# A nanobody against a bacterial starvation-inducible DNA-binding protein

One glutamine on the surface of the starvation-inducible DNA-binding protein sat where two loops of a designed nanobody met, accessible to both through its backbone and side chain. Around it lay helical lysines and a scattering of nonpolar residues. Every structure and outcome described here was computed, and none was tested in the laboratory.

The target sequence: MKISIGLDAKQIKDNVKALSVLLADEHILYTKTRNAHWNVEGADFHAMHVFFESQYDELEEIIDEVAERIRQLGQMAPGSLKDFVQLTRLSERKLSKNDSQSFIKALLEDQESVISYIREVVAKMDDSKDFGTEDFLVGLLEKHEKMAWMLRAHL

The starting nanobody: QVQLQESGGGLVQAGDSLRLSCAASGRTDDIFFMGWFRQAPGKEREFVAGILSITGKTHYADFVKGRFTISRDNVKNTVYLQMNSLKPEDTAVYYCAASDNVFSSDDDEYLEYWGQGTQVTVSS

Numbering runs sequentially along each chain and follows no antibody scheme. The glutamine was the target's Q86, approached by the nanobody's CDR2 and CDR3 loops, while CDR1 lay toward the target's K10 and K17. Each variant was built on the running best and compared with it.

## CDR3 and the target's M76 to Q86 stretch

The first mutation, D107E, lengthened an acidic CDR3 residue that had no stable contact with the target. Predicted affinity stayed about the same. The glutamate reached the target's K82 and formed a salt bridge, but the nanobody's D106 already paired with that lysine, so another partner may have added little. The starting design remained the running best.

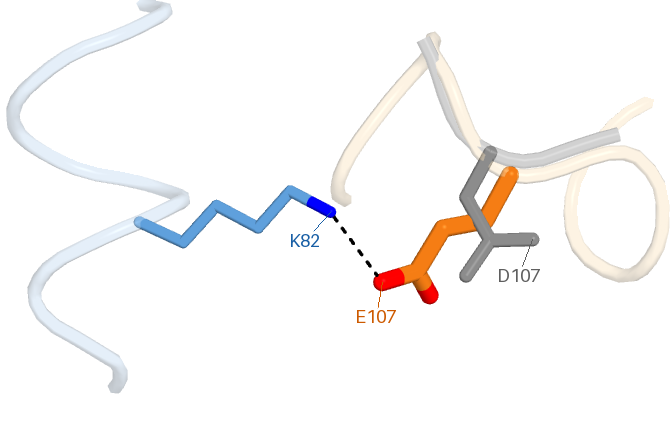
D107E near the target's K82, with the old side chain in gray, the new one in orange and target residues in blue. In every panel, a dashed line is a polar contact in that particular model; the discussion ignores those that don't recur across predictions.

The next variant combined V102T, S104R, S105G and D106E. V102 had rested against the target's K17, S20 and P78, while S104 touched K82 and hydrogen-bonded to D83. S105 and D106 both hydrogen-bonded to the target's Q86, and D106 also held the K82 salt bridge. Predicted affinity decreased sharply. No reliable binding arrangement emerged, and although an arginine beside the target's K82 could have been repelled, no single mutation could be blamed.

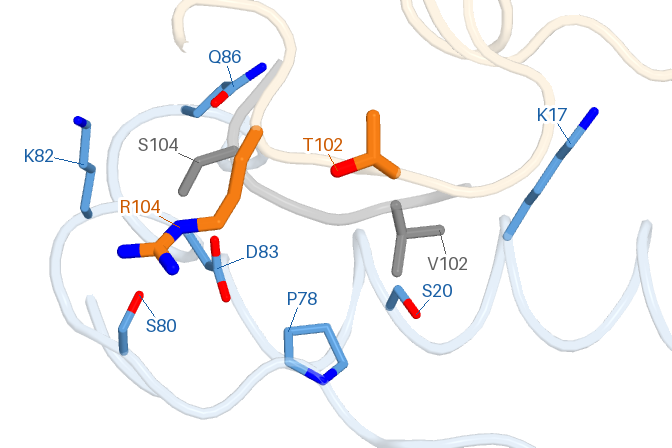
S104R and V102T, with target residues including K17, S20, P78, K82 and D83.

F103L replaced the CDR3 aromatic ring that lay against the target's M76 and P78. This was predicted to weaken binding. The complex could not be modelled with confidence, which suggested that leucine's hydrophobicity was not enough. A flat ring can cover methionine and proline in a way that a smaller, branched side chain may not.

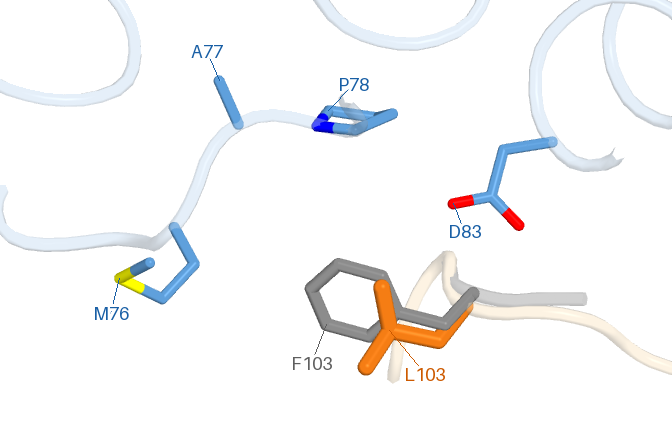
F103L beside the target's M76, A77, P78 and D83.

## CDR1, CDR2 and the surface around the target's K17 and L87

I54L in CDR2 came together with S105V in CDR3. The isoleucine had touched the target's K17 and A18, and the serine had made a backbone hydrogen bond to Q86. The pair was expected to enhance affinity, and this variant became the running best.

L54 kept only the K17 contact, and V105 now leaned against Q86. Nearby, V102 gained the target's L87 and F103 gained A77, while S104 lost its contact with K82 and one hydrogen bond to D83. CDR3 may have settled into better nonpolar packing at the cost of some polar contacts, though the two mutations were not tried separately.

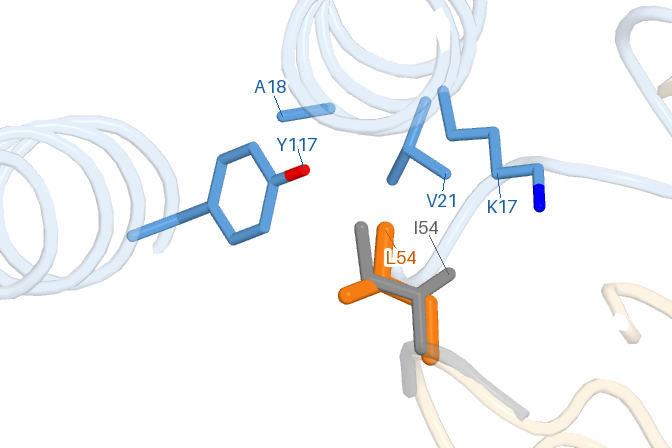
I54L among the target's K17, A18, V21 and Y117.

F32I and T55S each shrank a side chain. F32, in CDR1, had lain against the target's K17 and L87, and T55, in CDR2, against V21 and R89. The predicted effect was strongly negative. With no dependable model of the complex, the cause was uncertain, but losing a ring and a methyl group could have left both surfaces poorly covered.

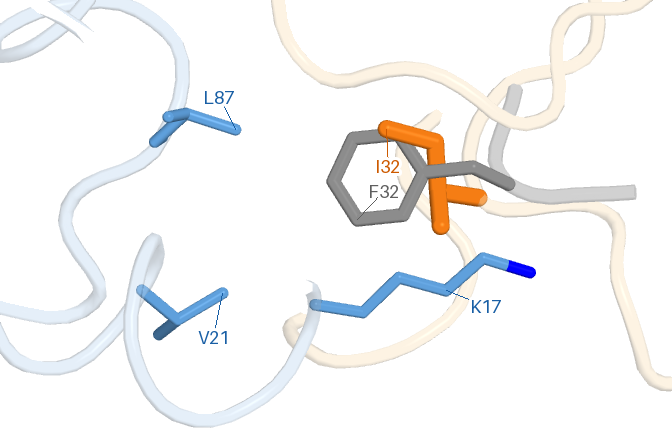
F32I with the target's K17, V21 and L87.

Another variant carried D29E, I31Q, L52Y and H59Q. In the running best, D29 formed a salt bridge with the target's K10, I31 grazed K17, L52 sat against L87, and H59 both touched Q86 and hydrogen-bonded to its backbone. Together the mutations were predicted to weaken binding greatly. The nanobody found no convincing position on the target. Crowding by the tyrosine or loss of the histidine's hydrogen bond were both plausible causes.

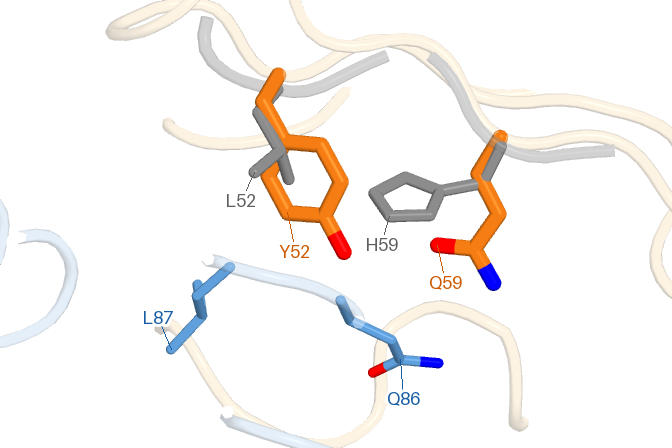
L52Y and H59Q near the target's Q86 and L87.

L54I and V105S restored the starting residues at positions touching the target's K17 and Q86, respectively. They were joined by T55S, at the contact with V21 and R89, and by N101D, which had no lasting target partner to lose. Predicted affinity fell steeply, and the modelled placement was unreliable. Undoing the earlier gain probably contributed. T55S had now appeared in two heavily weakened variants, which cast suspicion on it without isolating its effect.

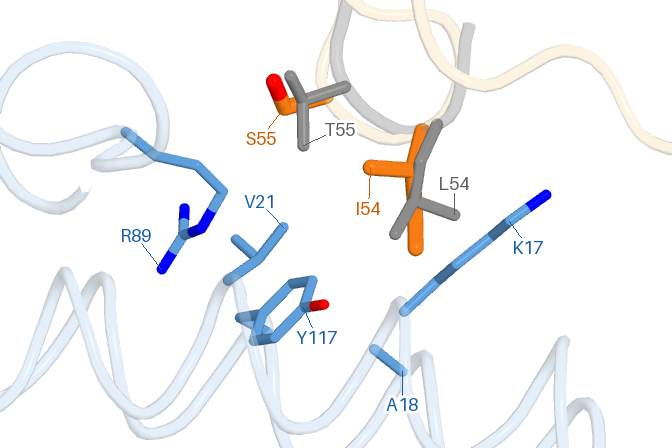
L54I and T55S with the target's K17, A18, V21, R89 and Y117.

D29E was then tried alone, lengthening the CDR1 side chain that paired with the target's K10. The predicted effect was roughly neutral. E29 only brushed the lysine, so this salt bridge seemed to contribute little, as is common for charge pairs exposed to water. D29E by itself was therefore unlikely to explain the earlier result with I31Q, L52Y and H59Q.

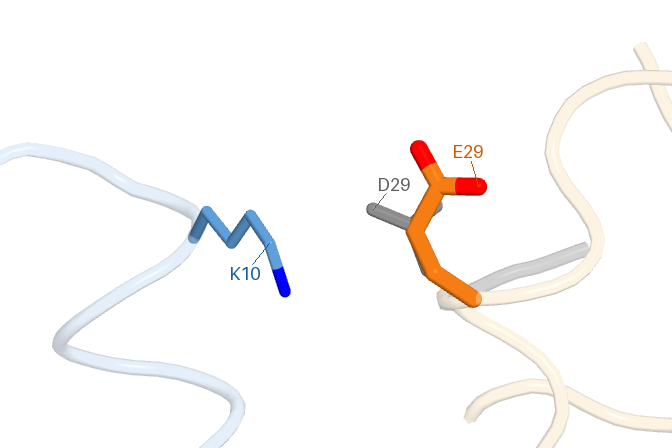
D29E next to the target's K10.

L52Y and K57Y put two tyrosines into CDR2. L52 had contacted the target's L87, while K57 lay along Q86 and hydrogen-bonded to the backbone of V85 and T88. These mutations were expected to reduce affinity severely. No trustworthy complex resulted. Lysine's flexible chain and terminal amine suit backbone carbonyls, and a rigid tyrosine probably could not reproduce that geometry, although added bulk at position 52 may also have mattered.

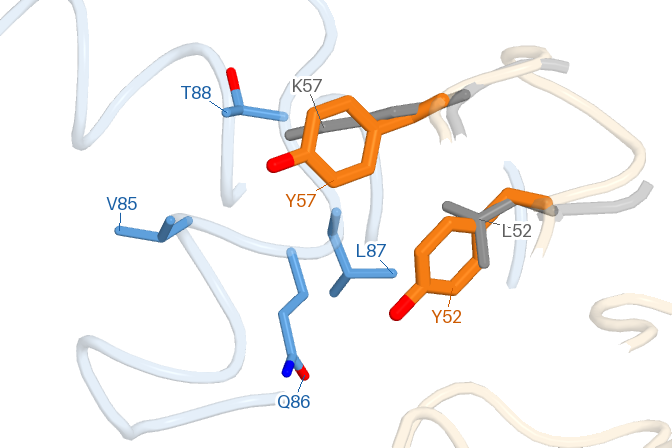
K57Y and L52Y along the target's V85, Q86, L87 and T88.

F32D and T55E introduced acids where the nanobody had packed against the target's K17 and L87, and against V21 and R89. Predicted affinity decreased by a wide margin, and the binding geometry was left unresolved. Acids might look like natural partners for lysine and arginine, but these positions also faced leucine and valine. As with F32I and T55S, lost nonpolar packing was a likely explanation. The running best still carried just I54L and S105V.

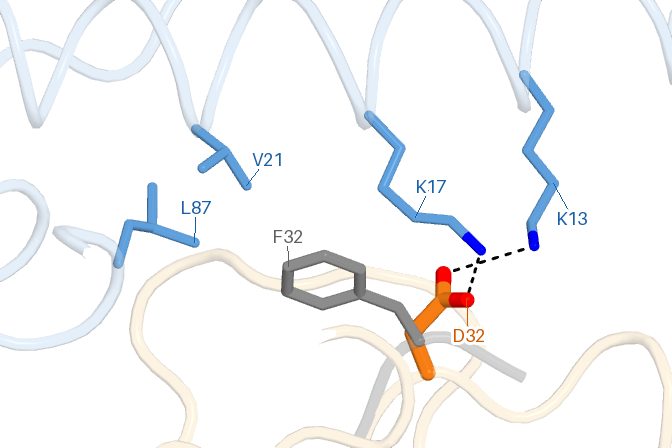
F32D near the target's K13, K17, V21 and L87.

## The middle and flanks of CDR3

F103R placed a positive charge where the phenyl ring had covered the target's M76, A77 and P78. The predicted effect was negative. Arginine made only glancing contact with those residues and with D83, and the nanobody's V102 lost touch with the target's L87. Like the leucine result, this suggested that the patch preferred a broad, nonpolar ring, even with an acid nearby.

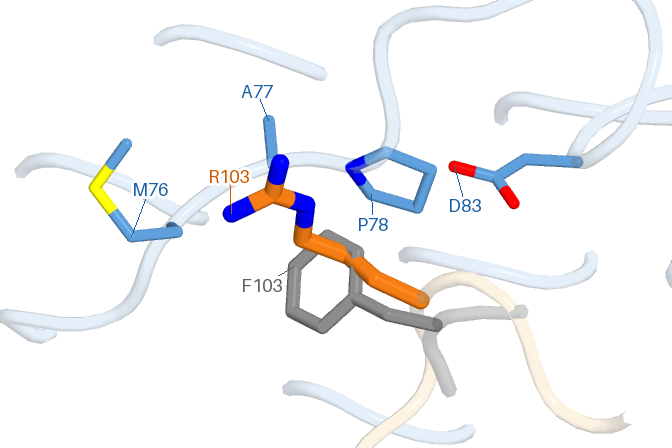
F103R beside the target's M76, A77, P78 and D83.

L111M changed a CDR3 residue with no persistent target contact. Predicted affinity increased, and the mutation joined the running best. Methionine did not engage the target either. Elsewhere, K57 gained a hydrogen bond to the backbone of the target's Q86, while V102 lost L87. These contacts did not clearly explain the gain, which may have come indirectly through loop shape.

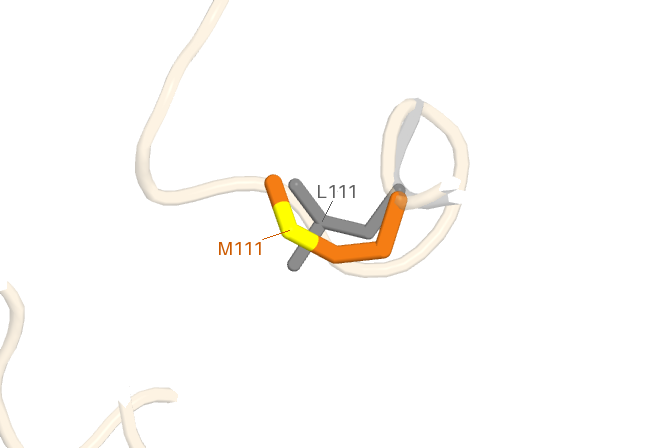
L111M, with no target residue close enough to be drawn.

N101S, S104G, D108A and E109S followed as a group. Of the original residues, only S104 had a steady interaction, a backbone hydrogen bond to the target's D83. The variant was predicted to strengthen binding and became the running best, with all four mutations carried forward.

G104 barely reached D83, and the other new residues stayed clear of the target. V102 regained the target's L87 and left P78, while K57 gave up its new bond to the Q86 backbone. Smaller side chains and less negative charge may have let CDR3 sit more comfortably, but no individual mutation could be credited.

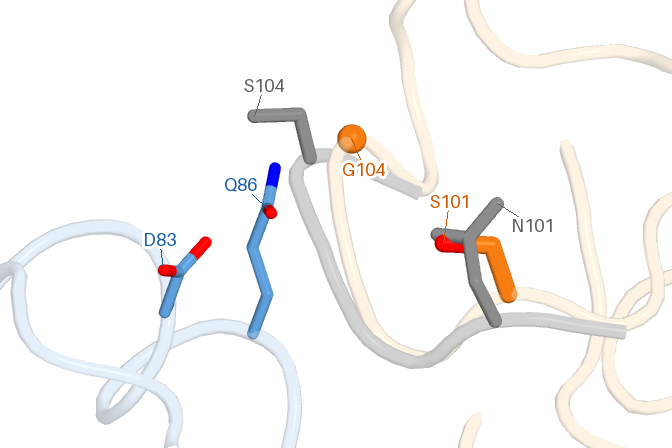
S104G and N101S with the target's D83 and Q86.

V102T, this time alone, swapped a methyl group for a hydroxyl on the side chain that touched the target's K17, S20 and L87. It was expected to reduce affinity. Threonine kept K17 and S20 but lost L87. Since L111M had shed that same contact while predicted affinity rose, the cost more likely came from placing a polar group in a largely nonpolar spot.

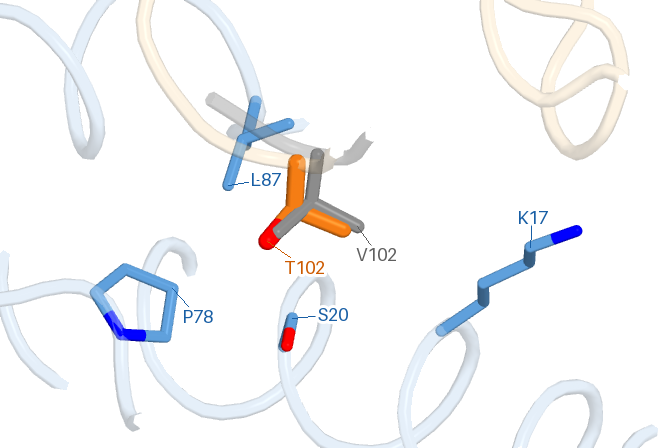
V102T among the target's K17, S20, P78 and L87.

## Where the loops met the target together

H59T in CDR2 was paired with F103W in CDR3. The histidine had rested on the target's Q86 and bonded to its backbone, and the phenylalanine had covered M76, A77 and P78. Predicted affinity decreased.

Tryptophan covered the same patch, but T59 scarcely touched Q86. K57 traded its packing on Q86 for a hydrogen bond to that residue's backbone, and V102 lost L87. Threonine was probably too short to replace histidine, though the larger ring at position 103 could also have displaced CDR3.

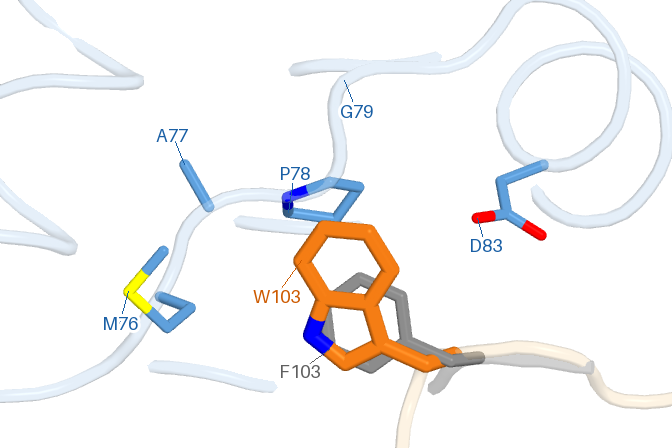
F103W with the target's M76, A77, P78, G79 and D83.

D30E, L52F, L54A and F103V spanned all three loops. D30 had skimmed the target's K17, L52 had packed against L87, L54 against K17, and F103 against M76, A77 and P78. The combination was predicted to weaken binding drastically, and no credible docked arrangement was found. Losing the ring at position 103 fitted the earlier results, but the other mutations may have shared responsibility.

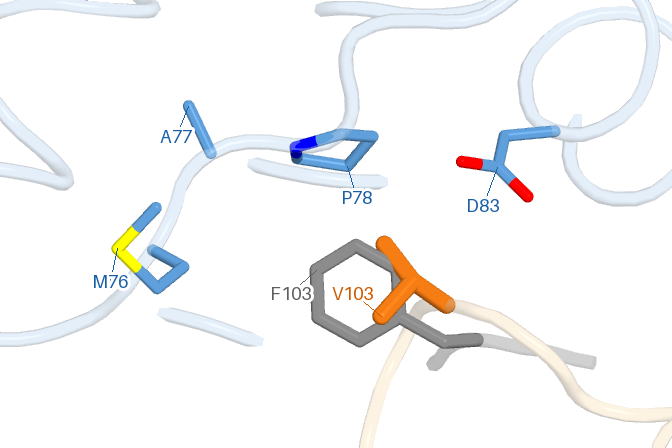
F103V beside the target's M76, A77, P78 and D83.

## What this target wants from a binder

The overall best design carried I54L, N101S, S104G, S105V, D108A, E109S and L111M. Its predicted affinity was far higher than that of the starting nanobody, although the modelled interface was only moderately confident.

The final sequence: QVQLQESGGGLVQAGDSLRLSCAASGRTDDIFFMGWFRQAPGKEREFVAGILSLTGKTHYADFVKGRFTISRDNVKNTVYLQMNSLKPEDTAVYYCAASDSVFGVDDASYMEYWGQGTQVTVSS

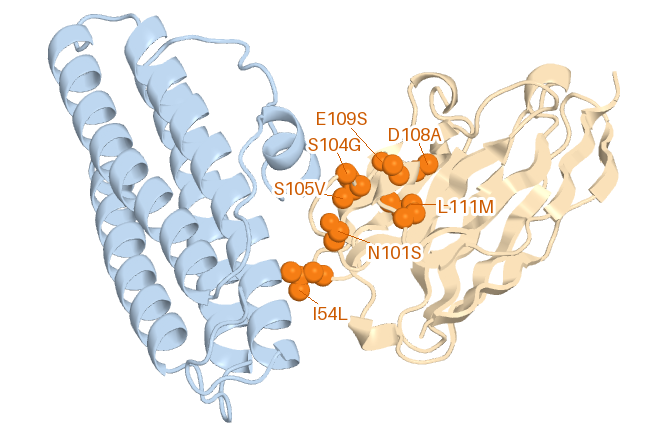
The whole final complex, with the target in pale blue, the nanobody in pale orange and side chains that differ from the start as orange spheres.

The predictions most clearly favored phenylalanine at nanobody position 103, over the target's M76, A77 and P78, and nonpolar valine at 102, against K17, S20 and L87. F32, L52, L54, T55 and V105 supplied the remaining packing, though they were only ever changed alongside other residues. The same caveat applied to K57 and H59, whose side chains suited the target's backbone from V85 to T88.

The nanobody's D100 paired with the target's K13 and K17, and D106 with K82 and Q86. Yet adding a salt bridge at position 107 or losing one at 29 made little predicted difference. Along the CDR3 flanks, the predictions favored methionine at 111 and a set of small, uncharged residues at 101, 104, 108 and 109.

They disfavored leucine or arginine at 103 and threonine at 102, along with combinations that shrank or charged positions 32 and 55 or put aromatic bulk at 52. Overall, the predictions favored keeping the nonpolar contacts closely fitted and preserving the hydrogen bonds to the backbone around the target's Q86.